Biochemist: The target is bacterial translation initiation factor IF-3: MARERSLDLVEVSPNSDPPVCRIMDYGKYKFDQEKKQRIAKKNQHVTQIKEIRFQVGIDDHDYHVKLKHIKEFLEKKDKVRIFLRLRGRELAHKEFATTLMEKIANDLASVGQVDSEAKFMDKTAIMVISPKK

The starting nanobody, numbered sequentially, is: QVQLVESGGGLVQAGGSLRLSCAASGRTSSIYATGWFRQAPGKEREFVAVVMRSFGLADYAHSVKGRFTISRDNAKNTVYLQMNSLKPEDTAVYYCAVSLSPDSYDEYDYWGQGTQVTVSS

In silico complex, binder last:
Amino acid sequence: MARERSLDLVEVSPNSDPPVCRIMDYGKYKFDQEKKQRIAKKNQHVTQIKEIRFQVGIDDHDYHVKLKHIKEFLEKKDKVRIFLRLRGRELAHKEFATTLMEKIANDLASVGQVDSEAKFMDKTAIMVISPKK
Amino acid sequence: QVQLVESGGGLVQAGGSLRLSCAASGRTSSIYATGWFRQAPGKEREFVAVVMRSFGLADYAHSVKGRFTISRDNAKNTVYLQMNSLKPEDTAVYYCAVSLSPDSYDEYDYWGQGTQVTVSS
């Protein structure tokens, strides 16, 4: 997806719900901005969406490493799309994903805000966090 | 390679509380999740609650949500099931079980011997 559609803000159909990328505008934004946003905006930031993946069983150290990276992205005014894929036994317990996503959002509340609440598509939970104003 | 010992069962009146313990020994660092199950006479074993190693992520059977709380003490390698507002239908043998992998929900790798909980009206 990603070449010919301006995702400047309008290509998202109302009530459209793509499997993994409900607010997926990374490719569309990159496409729309190819010609005009290049290097010419060196001192102006072009908003990007960074992707970070979590596992339900992530340990404390790895959690905080990822959280640090998310904070850095938010400080650069990028959005962060958080993925959490459920596997095997976890599929019977979607509450695990919900609880972890809420923890992530709370731990980032000083630097970011939730753009879209966590949504489940098949085996994947997805949440987008934006920089605070 | 993991041994589990349940304790804390007993007889309690309806409305009362009990706390079950599941002490794990052996290669406990490989435990991914610890669950509680129960089996009443003449019934199939049923899921009660589960807690993940990470951050106390937990889930519950609908029938116990709001009344039971699962928790974990990593220093003691022990998982607890706090059972409040007990009802006669909670009467069962309670088992703890551990899983070393998320890949199969229906097959926990190690099981305890069970502890009887009896709730009288």
């Amino acid at each position: 997806m990603a070449r010919e559609r301006s995702l400047d803000l309008v290509e998202v159909s109302p009530n459209s719900d793509p499997p993994v990328c409900r607010i997926m505008d990374y490719g569309k934004y990159k496409f729309d901005q190819e010609k005009k946003q290049r290097i010419a905006k060196k001192n102006q930031h072009v908003t990007q969406i960074k992707e970070i993946r979590f596992q339900v069983g992530i340990d404390d150290h790895d959690y905080h490493v990822k959280l640090k990276h998310i904070k850095e992205f938010l400080e650069k005014k990028d959005k962060v799309r958080i993925f959490l894929r459920l596997r095997g036994r976890e599929l019977a317990h979607k509450e695990f994903a919900t609880t972890l996503m809420e923890k992530i959002a709370n731990d980032l509340a000083s630097v970011g805000q939730v753009d879209s609440e966590a949504k489940f598509m098949d085996k994947t939970a997805i949440m987008v966090i934006s920089p605070k104003k | 390679q993991v041994q589990l010992v349940e304790s804390g069962g007993g007889l309690v009146q309806a409305g009362g509380s009990l706390r079950l313990s599941c002490a794990a020994s052996g290669r406990t660092s490989s435990i991914y999740a610890t669950g509680w199950f129960r089996q009443a006479p003449g019934k199939e074993r049923e899921f009660v609650a589960v807690v993940m190693r990470s951050f106390g992520l937990a889930d519950y059977a609908h029938s116990v949500k709001g009344r039971f709380t699962i928790s974990r003490d990593n220093a003691k390698n022990t998982v607890y099931l706090q059972m409040n507002s007990l009802k006669p239908e909670d009467t069962a043998v309670y088992y703890c079980a551990v899983s070393l992998s998320p890949d199969s929900y229906d097959e926990y790798d190690y099981w305890g011997q069970g502890t009887q909980v009896t709730v009288s009206s």

Structural biologist: All structures and binding effects here are computed predictions, not experimental findings.

Biochemist: The first step is Pro102→Ile, in the nanobody's CDR3. The starting design has no reliable placement on the target, so the proline has no known partners. Is predicted binding impaired?

Structural biologist: Yes, impaired. The placement stays uncertain, so contacts can't explain why. We keep the starting design.

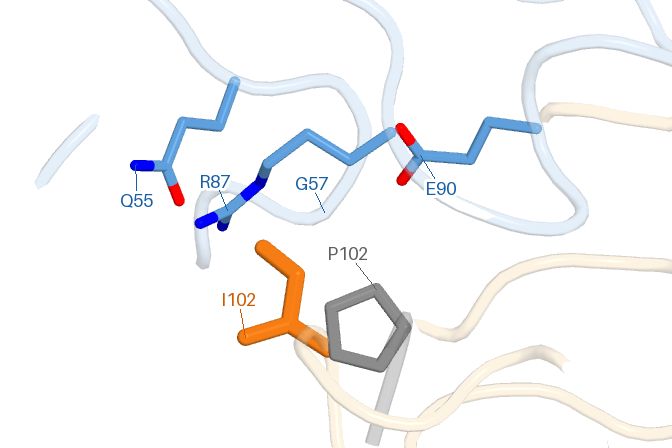
Pro102→Ile near target Arg87 and Glu90, the old binder overlaid on the new pose, with the old side chain gray, the new one orange and target residues blue. Dashes in these pictures mark polar contacts in a single prediction; the text follows the consensus of the predictions, so the two can differ.

Biochemist: Next is the binder's Asp59→Gln, in CDR2, also without established contacts. Does this variant hold on as well as before?

Structural biologist: No, it's predicted to hold on less well. Removing the charge yields no trustworthy complex to interpret.

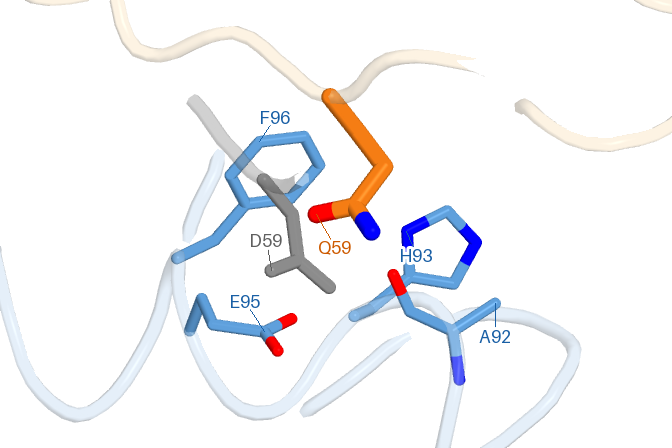
Asp59→Gln with target His93, Glu95 and Phe96.

Biochemist: Does Leu57→Trp, at another CDR2 position with no known partners, sacrifice binding strength?

Structural biologist: Yes, predicted strength is sacrificed. Even with the large ring, the nanobody finds no definite site, and the cause is unclear.

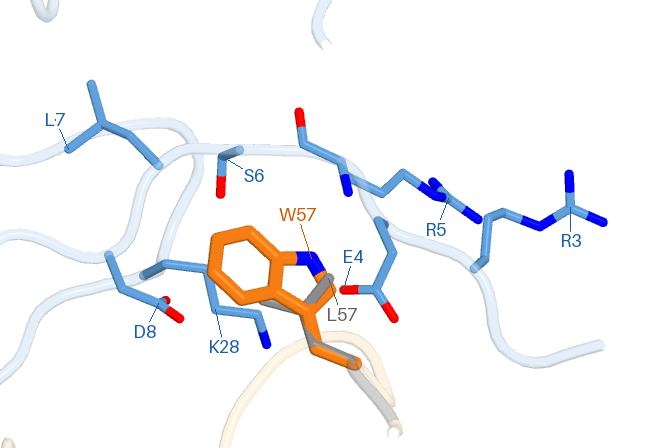
Leu57→Trp near target Arg5, Leu7 and Lys28, with the old binder overlaid on the new pose.

Biochemist: Met52 in CDR2 has no assigned contacts either. Is binding lost with Met52→Leu?

Structural biologist: No, the predicted gain is large. The nanobody now takes a definite position, with Leu52 against Phe96 on a target helix. Leucine is branched and less flexible than methionine, which may make it a better fit for that ring. This becomes the best design so far.

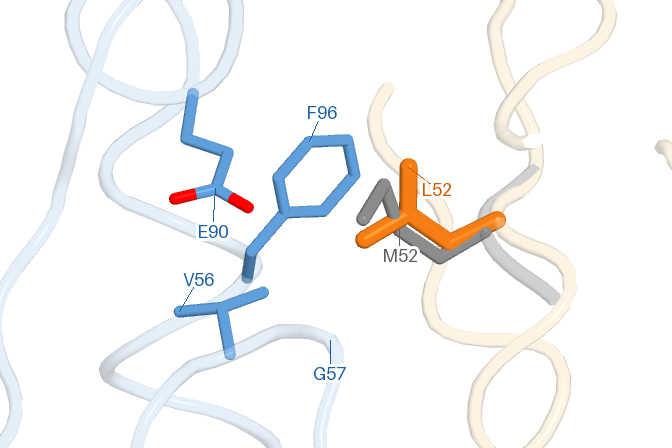
Met52→Leu with target Val56, Gly57 and Phe96.

Biochemist: Now Leu52→Phe + Phe55→Thr. Leu52 touches the target's Phe96, while Phe55, also in CDR2, lies against its Asp59, Asp60, Tyr63 and Lys103. Gain, loss or no change?

Structural biologist: A large predicted loss, and the placement becomes unreliable. Phenylalanine may crowd position 52, or threonine may cover too little surface at 55. The pair doesn't separate those possibilities.

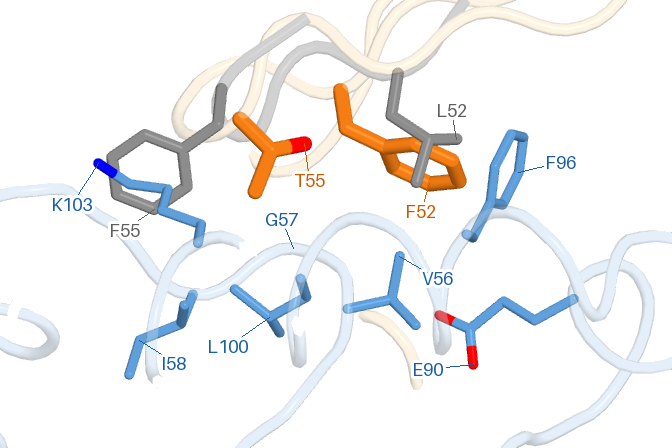
Leu52→Phe + Phe55→Thr with target Val56, Ile58, Phe96 and Lys103.

Biochemist: In CDR3, Tyr105 rests against the target's Gly88, and both Tyr105 and Glu107 make backbone hydrogen bonds to its Arg89. Is binding impaired by Tyr105→Asp + Glu107→Thr?

Structural biologist: No, it's about the same in the prediction. Thr107 keeps its bond, plausibly because backbone bonding depends little on the side chain. Asp105 only grazes Arg89, and the binder loses its Pro102 contact with target Glu90 and its Ser104 bond to Arg89. Those seem dispensable, but we stay with Met52→Leu alone.

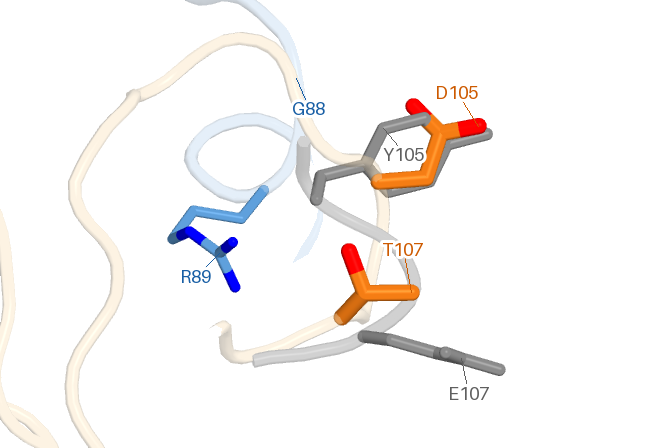
Tyr105→Asp + Glu107→Thr with target Gly88 and Arg89.

Biochemist: Take Leu52→Gln + Tyr105→Phe, changing the residues that meet the target's Phe96 and its Gly88–Arg89 loop. Does the variant hold on as well?

Structural biologist: No, it's expected to hold on far less well, and it has no dependable pose. I suspect the polar glutamine beside Phe96, since position 105 tolerated a more drastic replacement, but neither change is isolated.

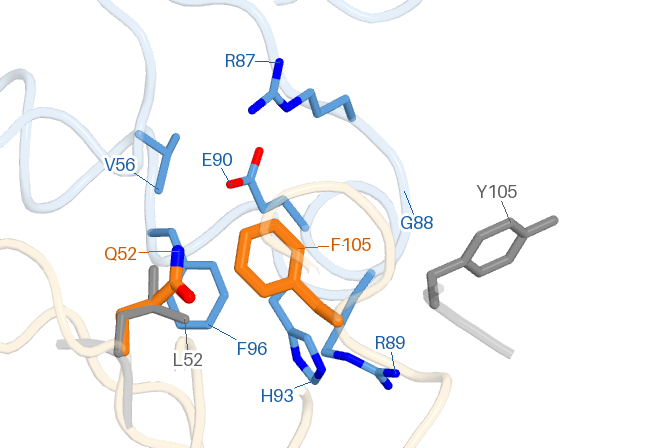
Leu52→Gln + Tyr105→Phe overlaid on the earlier design's pose, with target Gly88, Arg89 and Phe96.

Biochemist: Phe55→Tyr adds a hydroxyl to the ring lying against target Asp59, Asp60, Tyr63 and Lys103. Does that sacrifice strength?

Structural biologist: Yes, computed strength drops. Tyr55 hydrogen-bonds to Asp60 and still meets Tyr63 and Lys103, but leaves the target's Asp59. The new bond may not repay the cost of stripping water from the polar groups.

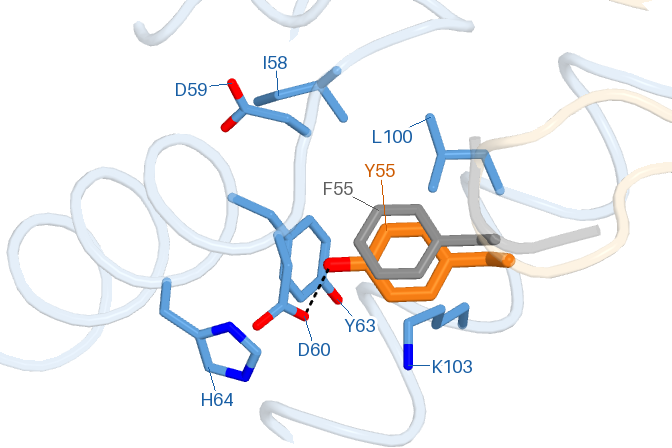
Phe55→Tyr with target Asp59, Asp60, Tyr63 and Lys103.

Biochemist: Back in CDR3, Ser104 has a backbone hydrogen bond to the target's Arg89, and Tyr108 leans on that arginine. Is binding lost with Ser104→Tyr + Tyr108→Trp?

Structural biologist: Yes, predicted binding declines sharply, and the docking becomes uncertain. Either larger side chain might disturb how the loop fits around Arg89.

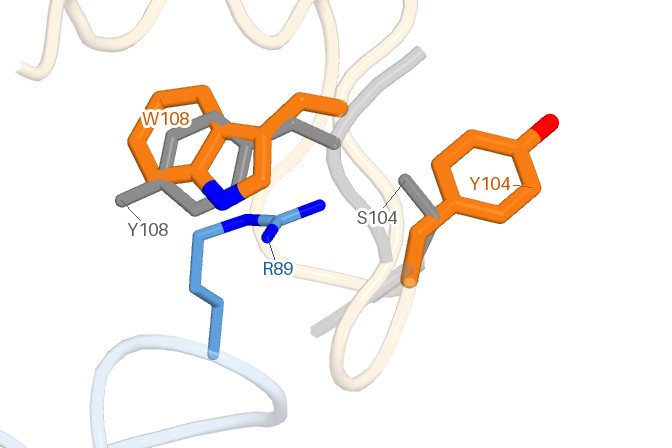
Ser104→Tyr + Tyr108→Trp with target Arg89.

Biochemist: Ser99, also in CDR3, touches and hydrogen-bonds to target Arg89. Gain, loss or no change from Ser99→Gln?

Structural biologist: Essentially no predicted change. Gln99 still touches Arg89, though the hydrogen bond goes, as does the one from the binder's Ser104. Apparently neither is essential. We retain serine.

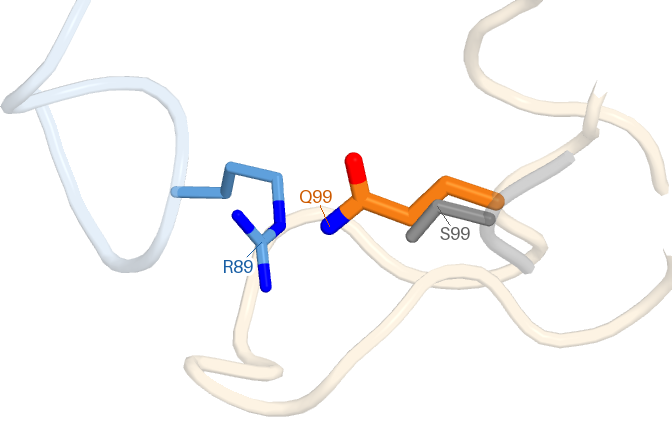
Ser99→Gln with target Arg89.

Biochemist: Then Ala58→Phe + Ser99→Gln. Ala58 in CDR2 just brushes target Glu95 and Phe96, and Ser99 bonds to target Arg89. Is binding impaired?

Structural biologist: Yes, severely in the model, with no credible placement left. Because Ser99→Gln alone was neutral, Ala58→Phe is the likely cause. There may be no room for a ring so near the target's helix.

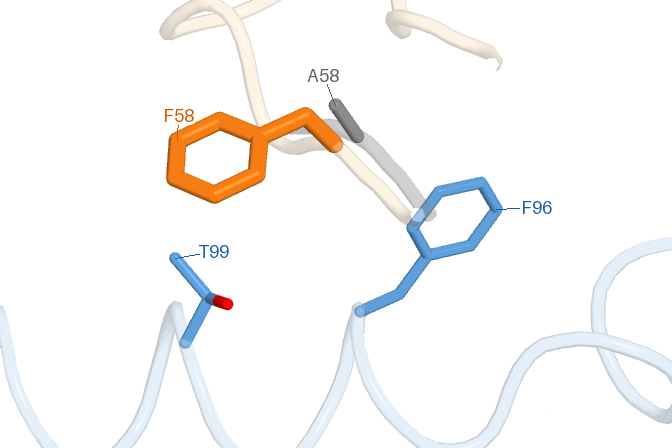
Ala58→Phe with target Phe96 and Thr99.

Biochemist: Consider Phe55→Ile + Ser104→Asp. Phe55 covers the target patch around Asp60 and Tyr63, and Ser104 has its backbone bond to target Arg89. Does this variant hold on as well?

Structural biologist: Yes, about as well, by prediction. Ile55 touches only Asp60, and Asp104 keeps the backbone bond. The binder's Leu52 gains contact with target Val56, while its Ser54 loses a bond to that valine's backbone. Position 55 seems not to need a ring, though neither change is carried forward.

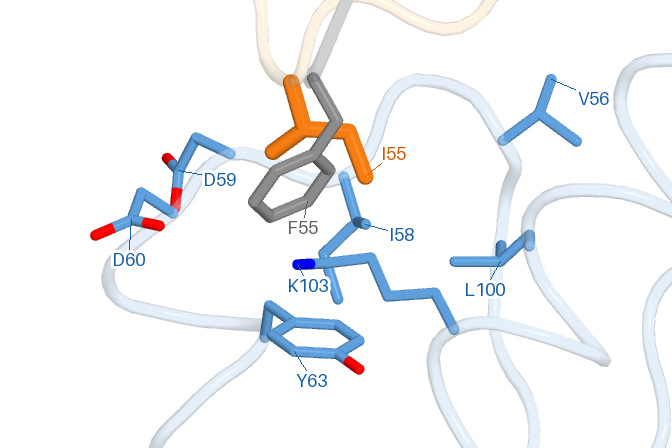
Phe55→Ile with target Val56, Asp60 and Tyr63.

Biochemist: What about Ser99→Asp + Asp106→Asn? Ser99 hydrogen-bonds to the target's Arg89, which Asp106 in CDR3 hardly reaches. Is strength sacrificed?

Structural biologist: No, predicted strength improves. Asp99 forms a salt bridge with Arg89, and Asn106 makes a backbone hydrogen bond to it. The binder's Ser104 bond to Arg89 and Tyr105 contact with target Gly88 disappear. In effect, a negative charge moves to where it can pair with the arginine, which probably helps, although the changes share the credit. This is now the best design so far.

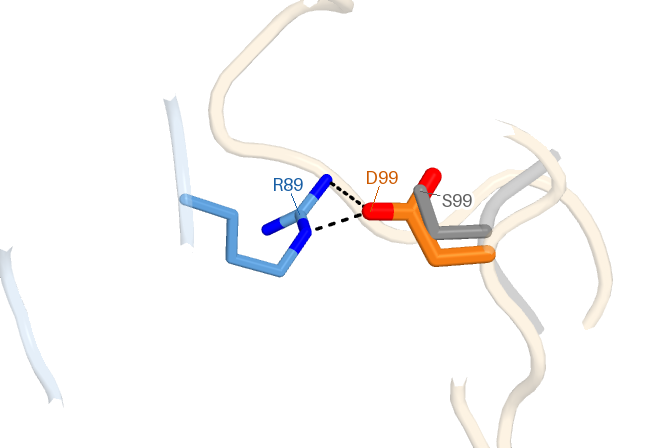
Ser99→Asp with target Arg89.

Biochemist: Next, Ala33→Leu + Phe55→Leu. Ala33 in CDR1 makes no consistent contact, and Phe55 now touches target Asp60, Tyr63 and Lys103. Is binding lost?

Structural biologist: No, the model shows a gain. Leu33 skims target Arg89, and Leu55 keeps Asp60 and Tyr63. The binder's Leu52 and Leu57 now reach target Val56, and its Tyr32 bonds to the backbone of target Gly57. Meanwhile, binder Ser54 lets go of Val56 and Gly57, and binder Asp59 leaves target Phe96. The loops may be settling more snugly, but I can't credit either leucine alone. Both join the best design so far.

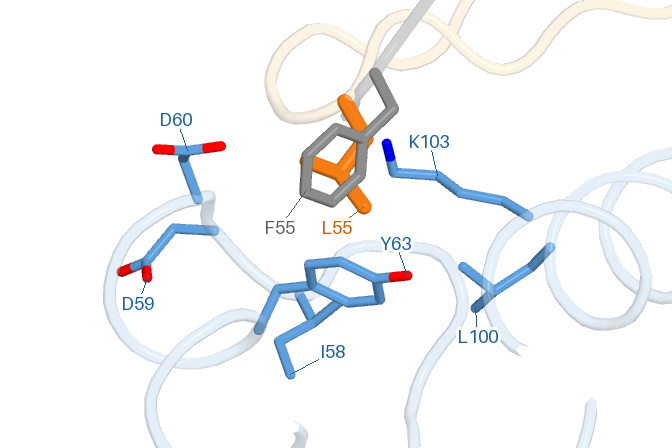
Phe55→Leu with target Asp60, Tyr63 and Lys103.

Biochemist: Val50 in CDR2 sits against target His93 and Phe96, and Asp99 bridges to target Arg89. Gain, loss or no change from Val50→Asp + Asp99→Asn?

Structural biologist: A heavy predicted loss, with no convincing pose. One change puts a charge at a hydrophobic contact, and the other removes the charge a salt bridge needs. I suspect the first more, since earlier designs docked with neutral residues at 99.

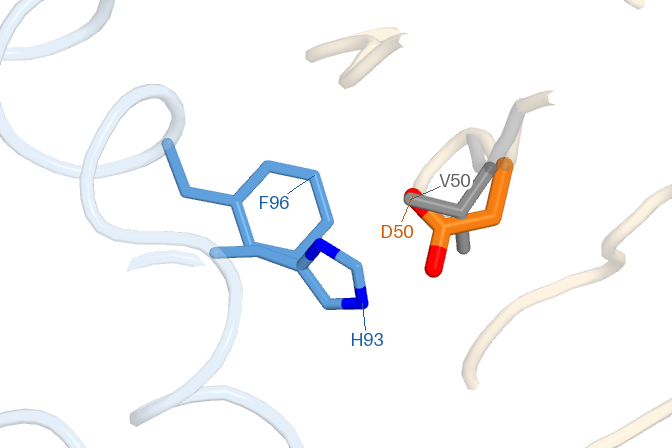
Val50→Asp overlaid on the earlier design's pose, with target His93 and Phe96.

Biochemist: Leu52 currently touches the target's Val56 and Phe96. Is binding impaired by Leu52→Val?

Structural biologist: No, predicted binding is roughly preserved. Val52 keeps both partners. The binder's Leu55 also reaches target Ile58, its Ser54 bonds to the backbone of target Gly57, and its Pro102 pairs backbone to backbone with target Arg89, all without a net benefit. Either branched hydrophobic residue seems to suit this spot, and leucine stays.

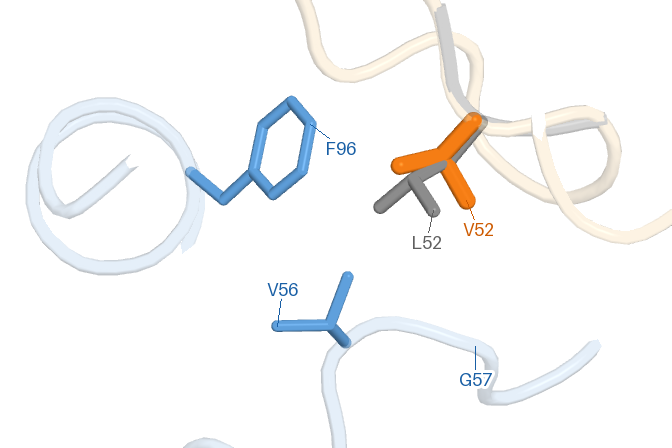
Leu52→Val with target Val56, Gly57 and Phe96.

Biochemist: Now Leu55→Arg + Asp103→Trp. Leu55 contacts target Asp60 and Tyr63, while Asp103 in CDR3 has a salt bridge with target Arg87. Does the variant hold on as well?

Structural biologist: No, it's predicted to hold on much less well. Arg55 gains a salt bridge with Asp60 and touches target Ile58 and Tyr63, while Trp103 merely rests against Arg87. Binder Ser54 bonds to target Gly57's backbone, but binder Leu57 loses target Leu100. Breaking the Arg87 bridge may be costly, or arginine may be too polar for position 55, as tyrosine seemed to be.

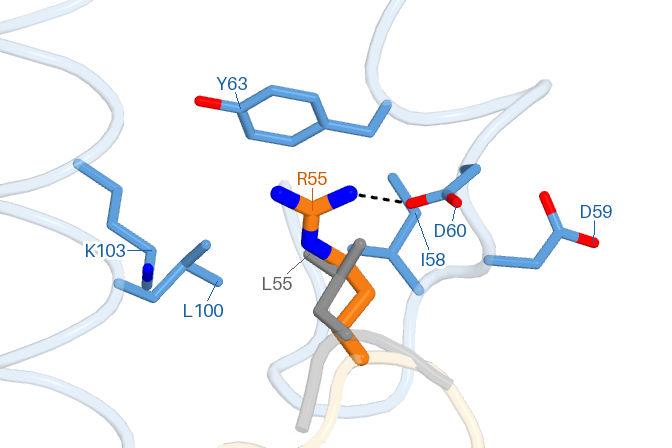
Leu55→Arg with target Ile58, Asp60 and Tyr63.

Biochemist: Asp99→Glu lengthens the side chain that bridges to target Arg89. Does it sacrifice strength?

Structural biologist: Yes, modelled strength falls. Glu99 keeps the salt bridge and also lies against the arginine, so the contacts don't explain the decline. Perhaps the longer acid pays more to hold its position.

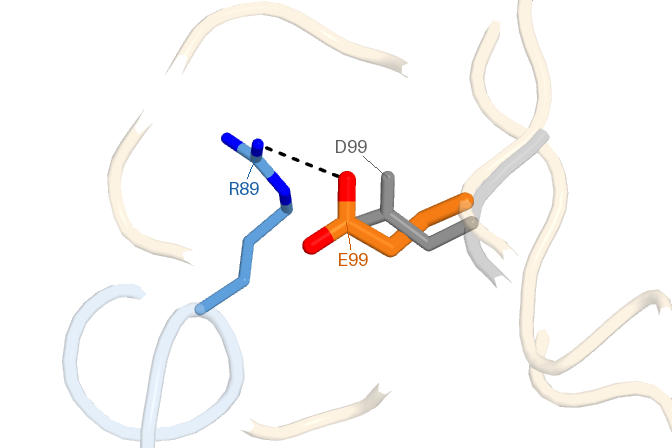
Asp99→Glu with target Arg89.

Biochemist: Which design comes out best overall?

Structural biologist: The one with Ala33→Leu + Met52→Leu + Phe55→Leu + Ser99→Asp + Asp106→Asn. It has a well-defined modelled interface and is predicted to bind far better than the start.

Its sequence is: QVQLVESGGGLVQAGGSLRLSCAASGRTSSIYLTGWFRQAPGKEREFVAVVLRSLGLADYAHSVKGRFTISRDNAKNTVYLQMNSLKPEDTAVYYCAVDLSPDSYNEYDYWGQGTQVTVSS

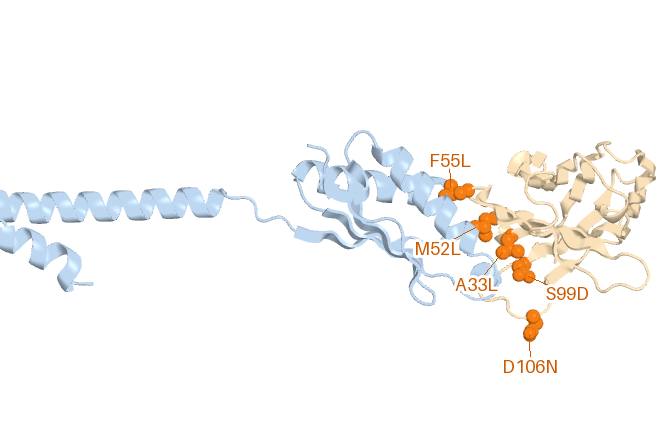
The whole final complex, with the target pale blue, the binder pale orange and side chains that differ from the start as orange spheres.

Biochemist: So what does this target want from a binder?

Structural biologist: The predictions favor hydrophobic cover over the target's Val56, His93, Phe96 and Leu100. The binder supplies it with Val50, Leu57, framework Phe47 and, most clearly, leucine or valine at 52. At 55, they favor a nonpolar side chain, such as leucine, against target Asp60 and Tyr63. Binder Tyr32 and Ser54 add hydrogen bonds to the target's Gly57–Asp59 backbone.

For the target's arginines, they favor short acids in CDR3: Asp99 for Arg89 and Asp103 for Arg87. Backbone bonds from binder residues 104, 106 and 107, with Tyr108 alongside, complete the hold on Arg89.

They argue against tyrosine at 55, glutamate at 99 and a bulky ring at 58. On the weaker evidence of paired changes, avoid polar residues at 50 or 52, phenylalanine at 52 and larger aromatics at 103, 104 or 108. Even an added hydrogen bond or salt bridge can accompany weaker predicted binding, so the fit of the whole side chain matters.